# Nanobody variants against an Enterobacterales response regulator

The target is a response regulator transcription factor from Enterobacterales: MNKPKQKNKLRLGVSDESPFIFYSIQNILVKEFSELDIISYPVEADHLLSVIREDMPDILITDFCFNFERNDVNGVKKIEQIHKKNPDLKTIIFTAQNSQAILKSILQIPVNAIVHKRDDIRDLVKAFNWVCSSNTGIYYSEQMKNLMLSAPADPAQTLLSPSEVEVIRLFAIGYSLMEIAKARKRSISTVATQKYNAMRKLQLQSNTDLIKYVFAQELI

The starting nanobody, numbered sequentially like the target, is: QWQLVESGGGLVQAGGSLRLSCTASGFTFSIATMGWYRQTAGNEREWVAIIIFTGVIVAADSVKGRFTISRDNAKNTVYLQMNSLKPEDTAVYYCAAIRLVSGTLRAYWGQGTPVTVSS

This is the structural model for those sequences.
């Protein structure tokens, strides 16, 4: 008896720090796609690549993964490595990132969709349909269209360099400039300049306002 | 294994108060930045209040003056005191822990506690 395995079921990998994100994706996509297996994948790039090699998904949903110990100051090296090792893997970027500089760095990698986490979750369903239909080009969710294809809603935010973004992310969760400098293998004066330049570009006058900006813009 | 367990949610009338608690285990609480987030009926997640491991506190403008975040490192617990509640505060409230792990910023989330504010 030659009973084939069930091979028509799509396998979706989700690589995100938040179990809330995983459950939200599962709830909305299972309602729309009855033939879908959803698997939680690691966030860290080396572990993720190892798991993908052993258990390849048809589609991967992932966010940026900043890693200054591996000099991934833009948070995009994870995605670049995934594509390099798995050029046919279809990818959906699901992120709260608002920095045009960081988002534009992903355009050098042939990702299939970019969806903002603050968009209506139904945009993720549309992105998934887009990717499943083997469309050419990149699907953008509504806020992501505004960030990538039109004038930015917050022009000051689009002026931050990737290094400036990472410095203020670490500052906002409580690291001192000395700790940030050590972690990034930079001088304290370089890190201080990067923080100062970020605050000047954002027209922020206090550390409290900077911290609020980071959390309000979901840069974490 | 990292765990965050929220409690204290429920039904309350507008103008009322609730105190949410979140107890952490499986990580060094004293070096984690803790926060409260909420998800409304439209599936929009937003930050509410953050307490940095150094003790610095920030809150969203929509809750400033009404909500107070605090932490007790001896009990591995973060609290959200919610006063002068409005129907717009109706949401599922999530506790989050944020820290640097092996060069990467990691965020860990609880399962959420529902809060309903009736008019």
């Amino acid at each position: 008896m030659n009973k084939p395995k069930q091979k028509n079921k799509l396998r979706l990998g989700v690589s995100d720090e938040s179990p809330f994100i995983f459950y939200s994706i599962q709830n909305i996509l299972v309602k729309e796609f009855s033939e879908l297996d959803i698997i939680s994948y690691p966030v860290e790039a080396d572990h993720l690549l190892s798991v993908i090699r052993e258990d390849m998904p048809d589609i991967l949903i992932t966010d940026f993964c900043f890693n200054f110990e591996r000099n991934d100051v833009n948070g995009v090296k994870k995605i670049e490595q995934i594509h390099k090792k798995n050029p046919d893997l279809k990818t959906i970027i699901f992120t709260a990132q608002n920095s045009q500089a960081i988002l534009k760095s992903i355009l050098q990698i042939p990702v299939n969709a970019i969806v903002h986490k603050r968009d209506d979750i139904r945009d993720l369903v549309k992105a998934f349909n887009w990717v499943c239909s083997s469309n050419t080009g990149i699907y953008y969710s509504e806020q992501m269209k505004n960030l990538m294809l039109s004038a930015p809603a917050d022009p000051a935010q689009t002026l931050l360099s990737p290094s400036e973004v990472e410095v203020i992310r670490l500052f906002a969760i409580g690291y001192s400039l000395m700790e940030i400098a050590k972690a990034r293998k930079r001088s304290i004066s370089t890190v201080a300049t990067q923080k100062y330049n970020a605050m000047r570009k954002l027209q922020l006058q206090s550390n409290t306002d900077l911290i609020k900006y980071v959390f309000a813009q979901e840069l974490i | 294994q990292w765990q965050l367990v929220e409690s204290g949610g429920g039904l309350v009338q507008a103008g009322g108060s609730l105190r949410l608690s979140c107890t952490a285990s499986g990580f060094t609480f004293s070096i984690a930045t803790m926060g409260w987030y909420r998800q409304t009926a439209g599936n929009e997640r937003e930050w509410v209040a953050i307490i940095i491991f150094t003790g610095v506190i920030v809150a969203a403008d929509s809750v400033k003056g009404r909500f107070t975040i605090s932490r007790d490192n001896a009990k591995n617990t973060v609290y959200l005191q919610m006063n002068s509640l409005k129907p717009e505060d109706t949401a599922v409230y999530y506790c989050a822990a944020i820290r640097l792990v092996s060069g990467t910023l990691r965020a860990y989330w609880g399962q959420g506690t529902p809060v309903t504010v009736s008019s």

All structures and outcomes here come from computational prediction, and none has been confirmed by experiment.

## T33V

In the binder's CDR1, T33 rests against target I173 and hydrogen-bonds to its backbone. What does valine do here?

T33V is predicted to impair binding, and the nanobody cannot be placed reliably. Valine has threonine's shape without its hydroxyl, so losing the hydrogen bond is the likely cause.

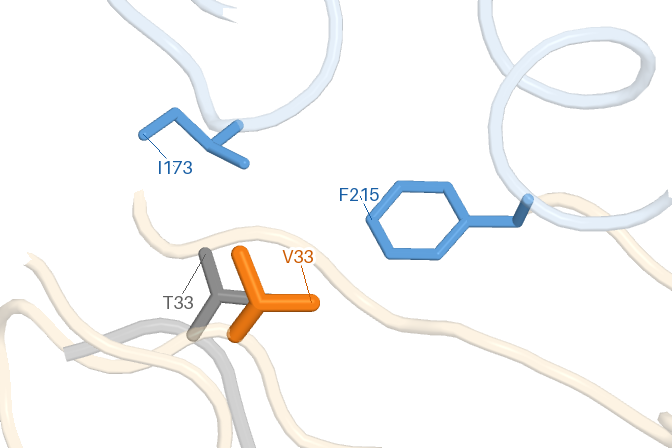
T33V beside target I173 and F215, with the old side chain gray, the new one orange and target residues blue. Here and below, any dashes link polar atoms that lie close in one sampled model; the discussion ignores those that don't recur across predictions.

## T33Y+I50V+G103L

Besides the T33 bond to target I173, the binder has CDR2's I50 against target F215 and a backbone hydrogen bond from CDR3's G103 to target F68. How does T33Y+I50V+G103L fare?

The modelled interface deteriorates sharply, leaving no dependable pose. Tyrosine or leucine may crowd the target, but the replacements cannot be judged separately.

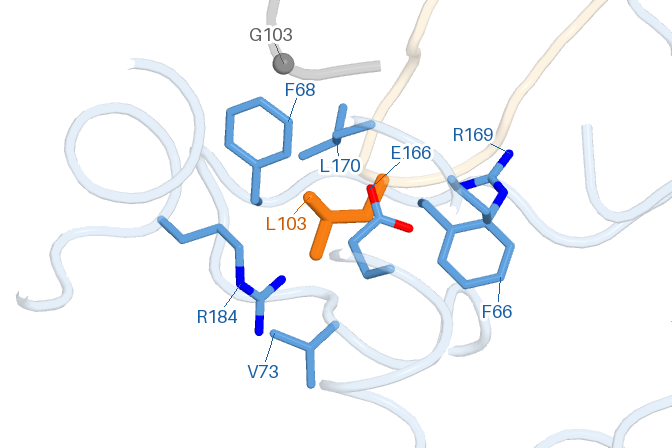
G103L laid onto the earlier pose, near target F66, F68 and E166.

## L100F

Binder L100, in CDR3, lies against target Y175 and hydrogen-bonds to it through its own backbone. What follows from L100F?

Predicted binding is weaker. The variant's position is too uncertain to show contacts, though a rigid ring may fit this space less well than leucine.

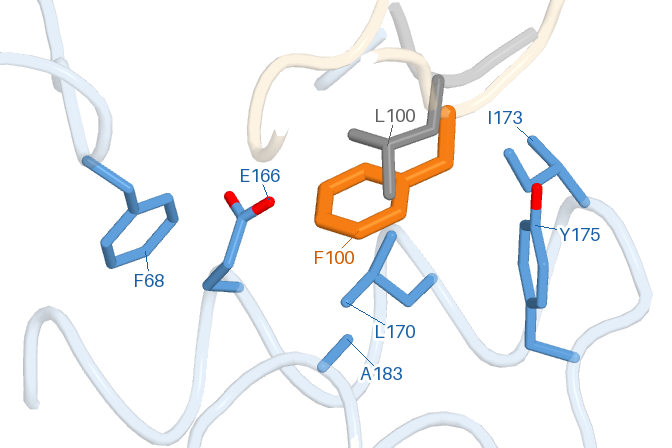
L100F near target L170, I173 and Y175.

## I52L

In the binder's CDR2, I52 touches target I211. What happens when I52L moves the side chain's branch point?

The modelled interface improves greatly, and this variant becomes the baseline. L52 keeps target I211 and also reaches A172, I173 and G174, while binder T54 now meets G174. Branching farther from the backbone probably lets the same nonpolar volume fit the end of the target helix more closely.

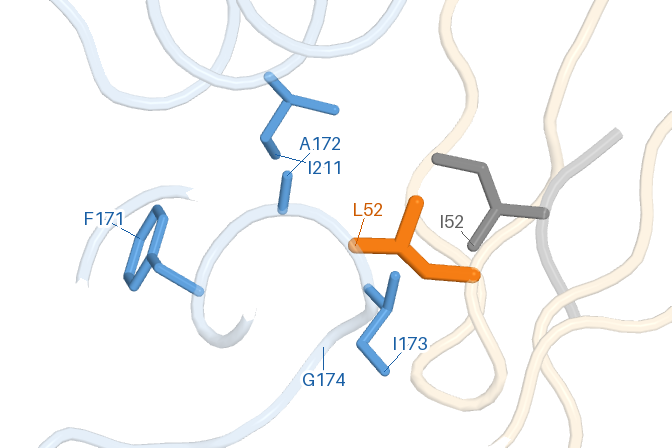
I52L among target A172, I173, G174 and I211.

## T33S+F53D+R99K

Binder T33 bonds to target I173, CDR2's F53 covers target I173, G174 and Y175, and CDR3's R99 only grazes I173. What is the effect of T33S+F53D+R99K?

A large predicted loss follows, with no trustworthy placement. Serine retains a hydroxyl and lysine a positive charge, so exchanging a ring for charged aspartate is a plausible cause, though not an isolated one.

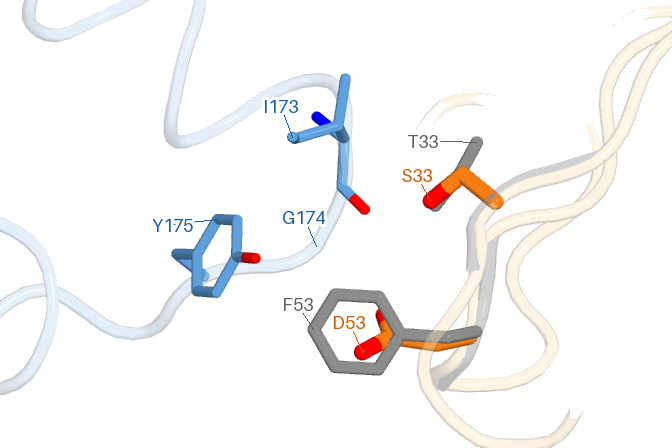
F53D and T33S laid onto the earlier pose, beside target I173, G174 and Y175.

## I50F+L52V+A107L

Binder I50 meets target F215, L52 spans target A172 to G174 and I211, and CDR3's A107 has no steady partner. Where does I50F+L52V+A107L lead?

Predicted binding is far weaker. The pose shifts: F50 still meets F215, V52 reaches only I173, and L107 finds no partner. Binder L105 also loses target R169 and L170. Shortening residue 52 may contribute by leaving space unfilled.

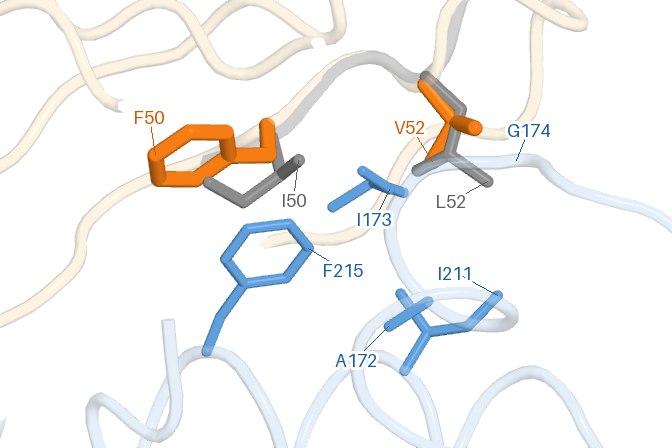
L52V and I50F near target I173, I211 and F215, with the old binder laid onto the new pose.

## L105P

In the binder's CDR3, L105 leans on target R169, L170 and I173, all in a helix. How does proline compare?

L105P is predicted to improve binding and joins I52L in the baseline. P105 keeps those neighbors, adds target I220 and makes a backbone hydrogen bond to R169. Binder T104 gains target F66, although binder I98 loses I220. Proline restricts the backbone and may hold the loop in a favorable shape.

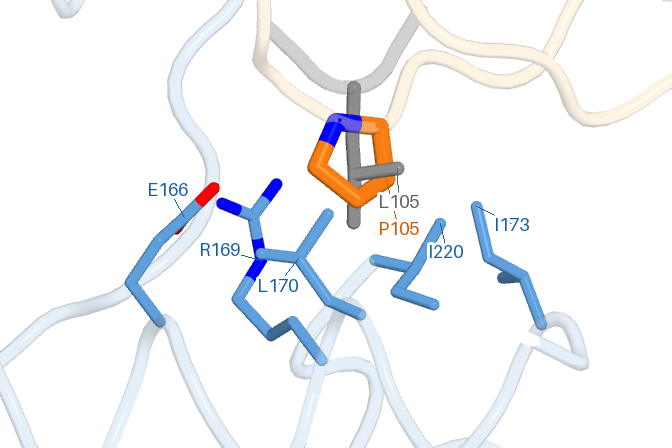
L105P near target R169, L170, I173 and I220, with the old binder laid onto the new pose.

## F53W

The ring of binder F53 lies across target I173, G174 and Y175. What does the larger ring of F53W bring?

The modelled interface deteriorates. W53 touches the same residues, but the pose moves, separating binder T54 from target G174 and binder T104 from target F66. The salt bridge from binder R106 to target E17 also breaks. Accommodating tryptophan apparently costs contacts elsewhere.

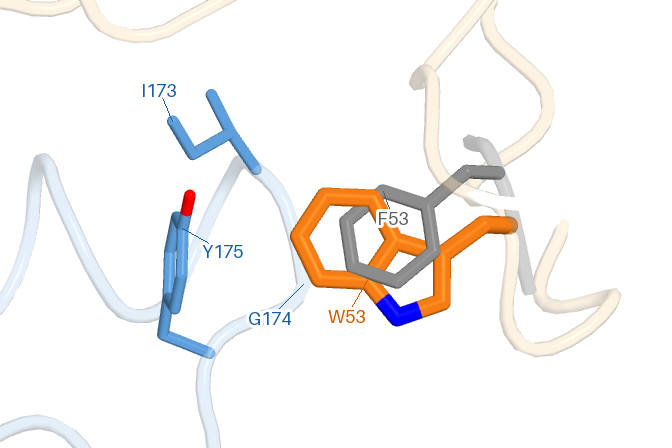
F53W against target I173, G174 and Y175.

## T33K

Binder T33 still hydrogen-bonds to the backbone of target I173. How does T33K, with a longer, charged donor, perform?

It is predicted to diminish binding severely, and no reliable pose emerges. Lysine is probably too long for this bond, and its charge would be costly to bury.

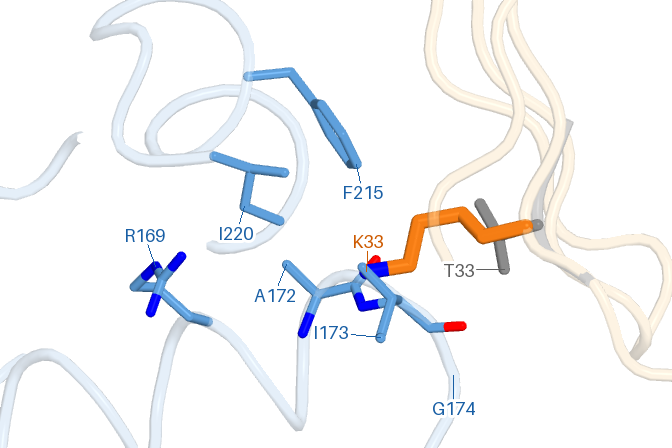
T33K laid onto the earlier pose, near target A172, I173 and F215.

## I50F+P105L+A107L

Binder I50 contacts target F215, P105 engages target R169, L170, I173 and I220, and A107 has no regular contact. What comes of I50F+P105L+A107L?

The result is a predicted loss. F50 keeps F215 and L107 stays free, while L105 lacks I220 and the hydrogen bond to R169. New contacts from binder R45, V58 and I98 to target R118, F215 and I220, respectively, do not compensate. Undoing L105P likely explains at least part of the decline.

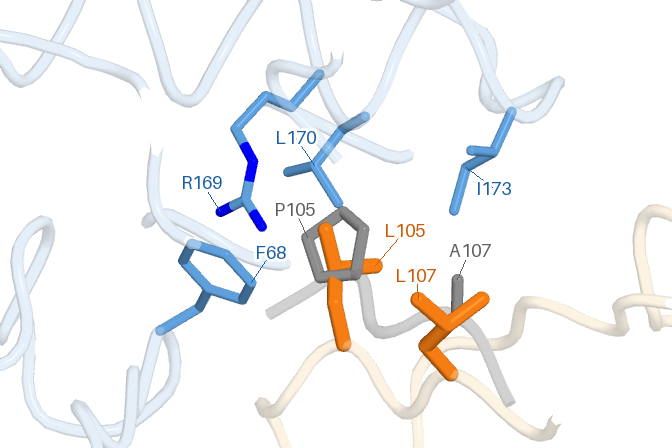
P105L and A107L with target R169, L170 and I173, the old binder laid onto the new pose.

## T33V+I50L+G103M

Binder T33 bonds to target I173 and I50 meets target F215, while G103 now just brushes target F66, F68 and E166. What does T33V+I50L+G103M do?

Predicted binding falls steeply, and the placement becomes uncertain. T33V alone was unfavorable in the starting design, so it probably contributes, perhaps alongside crowding by methionine.

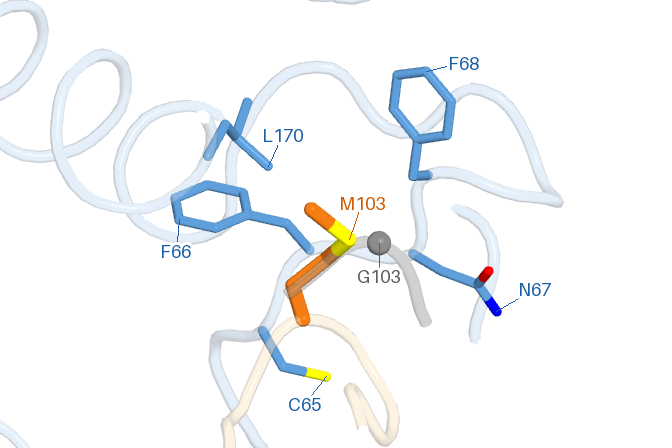
G103M near target F66, F68 and L170.

## T33D

The hydroxyl of binder T33 pairs with the backbone of target I173. What if T33D puts another short polar group there?

The predicted loss is large, with no credible pose. If threonine donates to a backbone carbonyl, charged aspartate cannot take over, because it only accepts hydrogen bonds.

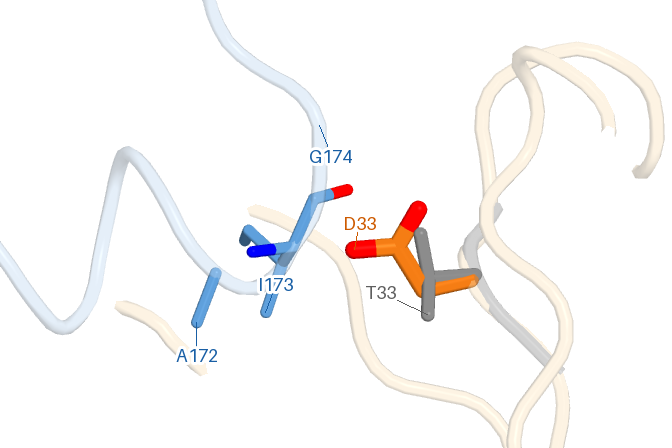
T33D laid onto the earlier pose, beside target A172, I173 and G174.

## T54S

In the binder's CDR2, T54 sits against target G174. What does removing a methyl group through T54S change?

The replacement is predicted to impair binding. S54 has no lasting target contact, although binder V101 gains one with target E17. The methyl probably helps close the gap to glycine, which has no side chain to offer.

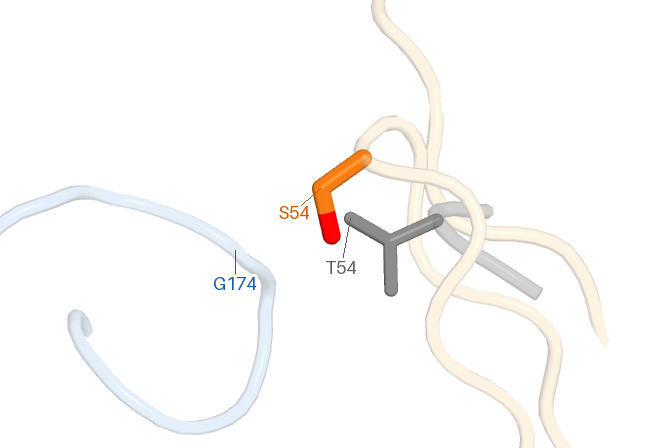
T54S beside target G174.

## I50L+F53Y+A59K

Within the binder's CDR2, I50 touches target F215, F53 covers target I173 to Y175, and A59 skims target K212. How does I50L+F53Y+A59K compare with the baseline?

The modelled interface deteriorates greatly, and its geometry is unresolved. Lysine could repel K212, or tyrosine's hydroxyl could lack a partner, but no single cause can be assigned.

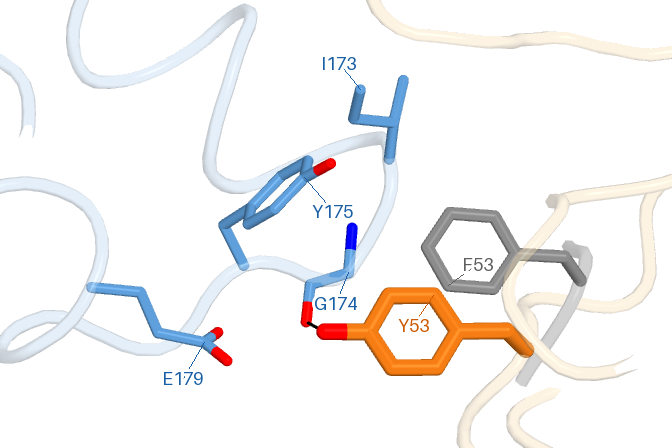
F53Y near target I173, G174, Y175 and E179.

## F53L

Binder F53 presents an aromatic face to target I173, G174 and Y175. What happens with F53L, which is nonpolar but has no ring?

Predicted binding is much weaker. L53 keeps G174 and Y175 but loses I173, and the shifted pose parts binder T104 and R106 from target F66 and E17. Given the tryptophan result, phenylalanine's particular size and shape seem to matter.

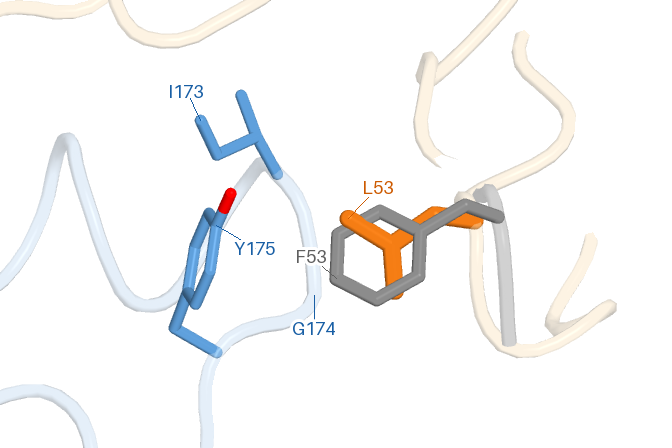
F53L against target I173, G174 and Y175, with the old binder laid onto the new pose.

## G103R

Binder G103 makes only glancing contact with target F66, F68 and acidic E166. What is expected of G103R?

It brings a large predicted loss. In a shifted pose, arginine hydrogen-bonds to the backbone of target A183 but lies near positive K185. Binder I98 regains target I220, while binder T104 and R106 lose target F66 and E17. Bulk, repulsion or reduced loop flexibility may outweigh the new bond.

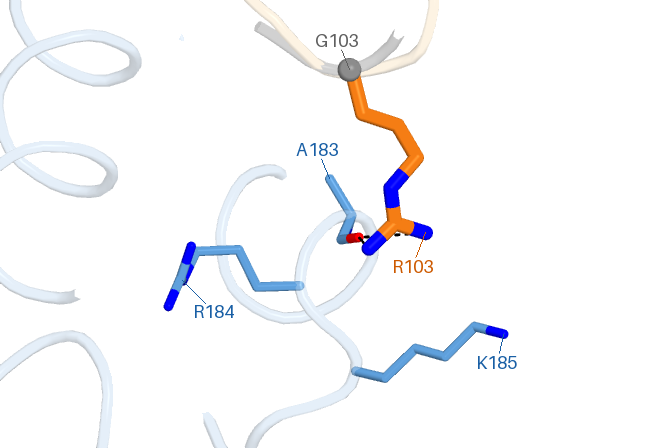
G103R near target A183, R184 and K185, with the old binder laid onto the new pose.

## V58Q+V101L+G103L

Binder V58, in CDR2, nestles against target I211 and K212. In CDR3, V101 grazes target E17, and G103 grazes target F66, F68 and E166. How does V58Q+V101L+G103L turn out?

It is predicted to diminish binding greatly, and no pose is dependable. Every variant replacing G103 has fared poorly, which casts suspicion on that change, though polar glutamine beside I211 may also matter.

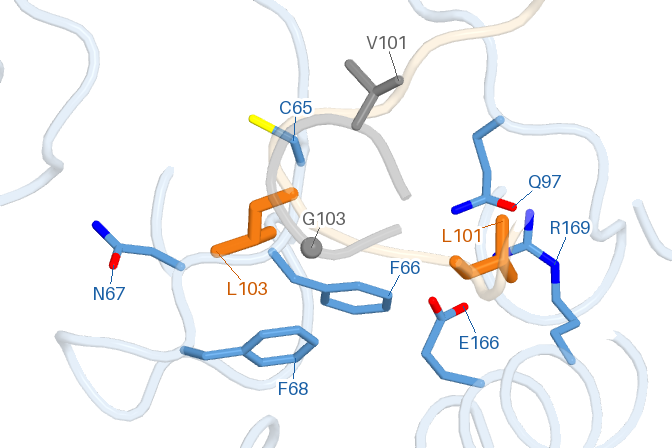
V101L and G103L laid onto the earlier pose, near target F66, F68 and E166.

## I31T+T104R+P105I

Binder I31, in CDR1, has no steady partner. T104 touches target F66 and hydrogen-bonds to target R169, while P105 engages target R169, L170, I173 and I220. What results from I31T+T104R+P105I?

The combination is predicted to boost binding and becomes the baseline. The pose shifts, with I105 against R169, L170 and I173, and neither T31 nor R104 in steady contact. Binder I98 regains I220, and binder R106 no longer lies near positive target K117. That relief may help, but hydrogen bonds are lost too, so the contacts do not fully explain the gain.

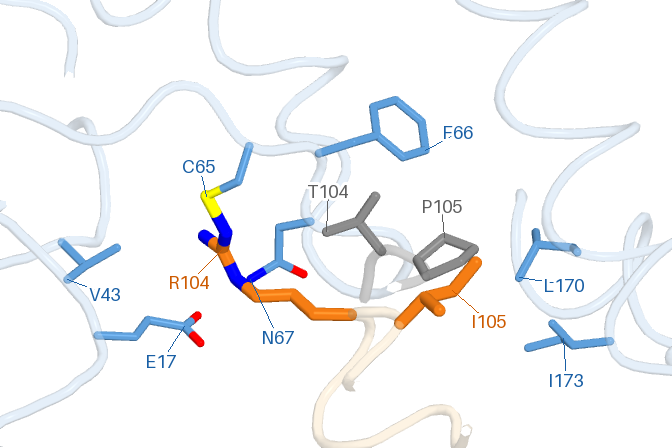
P105I and T104R with target F66, L170 and I173.

## I31T+I52L+T104R+L105I

The best design overall carries these replacements relative to the start, and its predicted binding is far stronger: QWQLVESGGGLVQAGGSLRLSCTASGFTFSTATMGWYRQTAGNEREWVAIILFTGVIVAADSVKGRFTISRDNAKNTVYLQMNSLKPEDTAVYYCAAIRLVSGRIRAYWGQGTPVTVSS

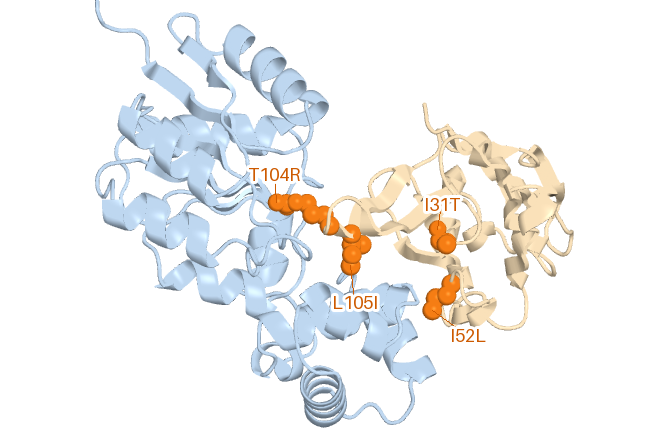
The whole final complex, with the target pale blue, the binder pale orange and side chains that differ from the start as orange spheres.

The predictions favor a binder that surrounds target I173 with closely fitted, mostly nonpolar side chains. Threonine at binder position 33 supplies a hydrogen bond to that residue's backbone. Leucine at 52, phenylalanine at 53 and threonine at 54 cover the helix end and loop from target A172 to Y175. In CDR3, I98, L100 and a nonpolar residue at 105 extend the cover to target R169, L170 and I220. Proline is favored over leucine at 105, while isoleucine's merit cannot be separated from its companion replacements.

Binder W47, I50 and V58 provide nonpolar contact along the target helix bearing I211, K212 and F215, and binder D61 pairs with K212, though none is varied alone. The predictions disfavor removing the hydroxyl or adding charge at binder position 33, resizing the side chain at 53, trimming 54, placing phenylalanine at 100, and exchanging glycine at 103 for a bulky residue.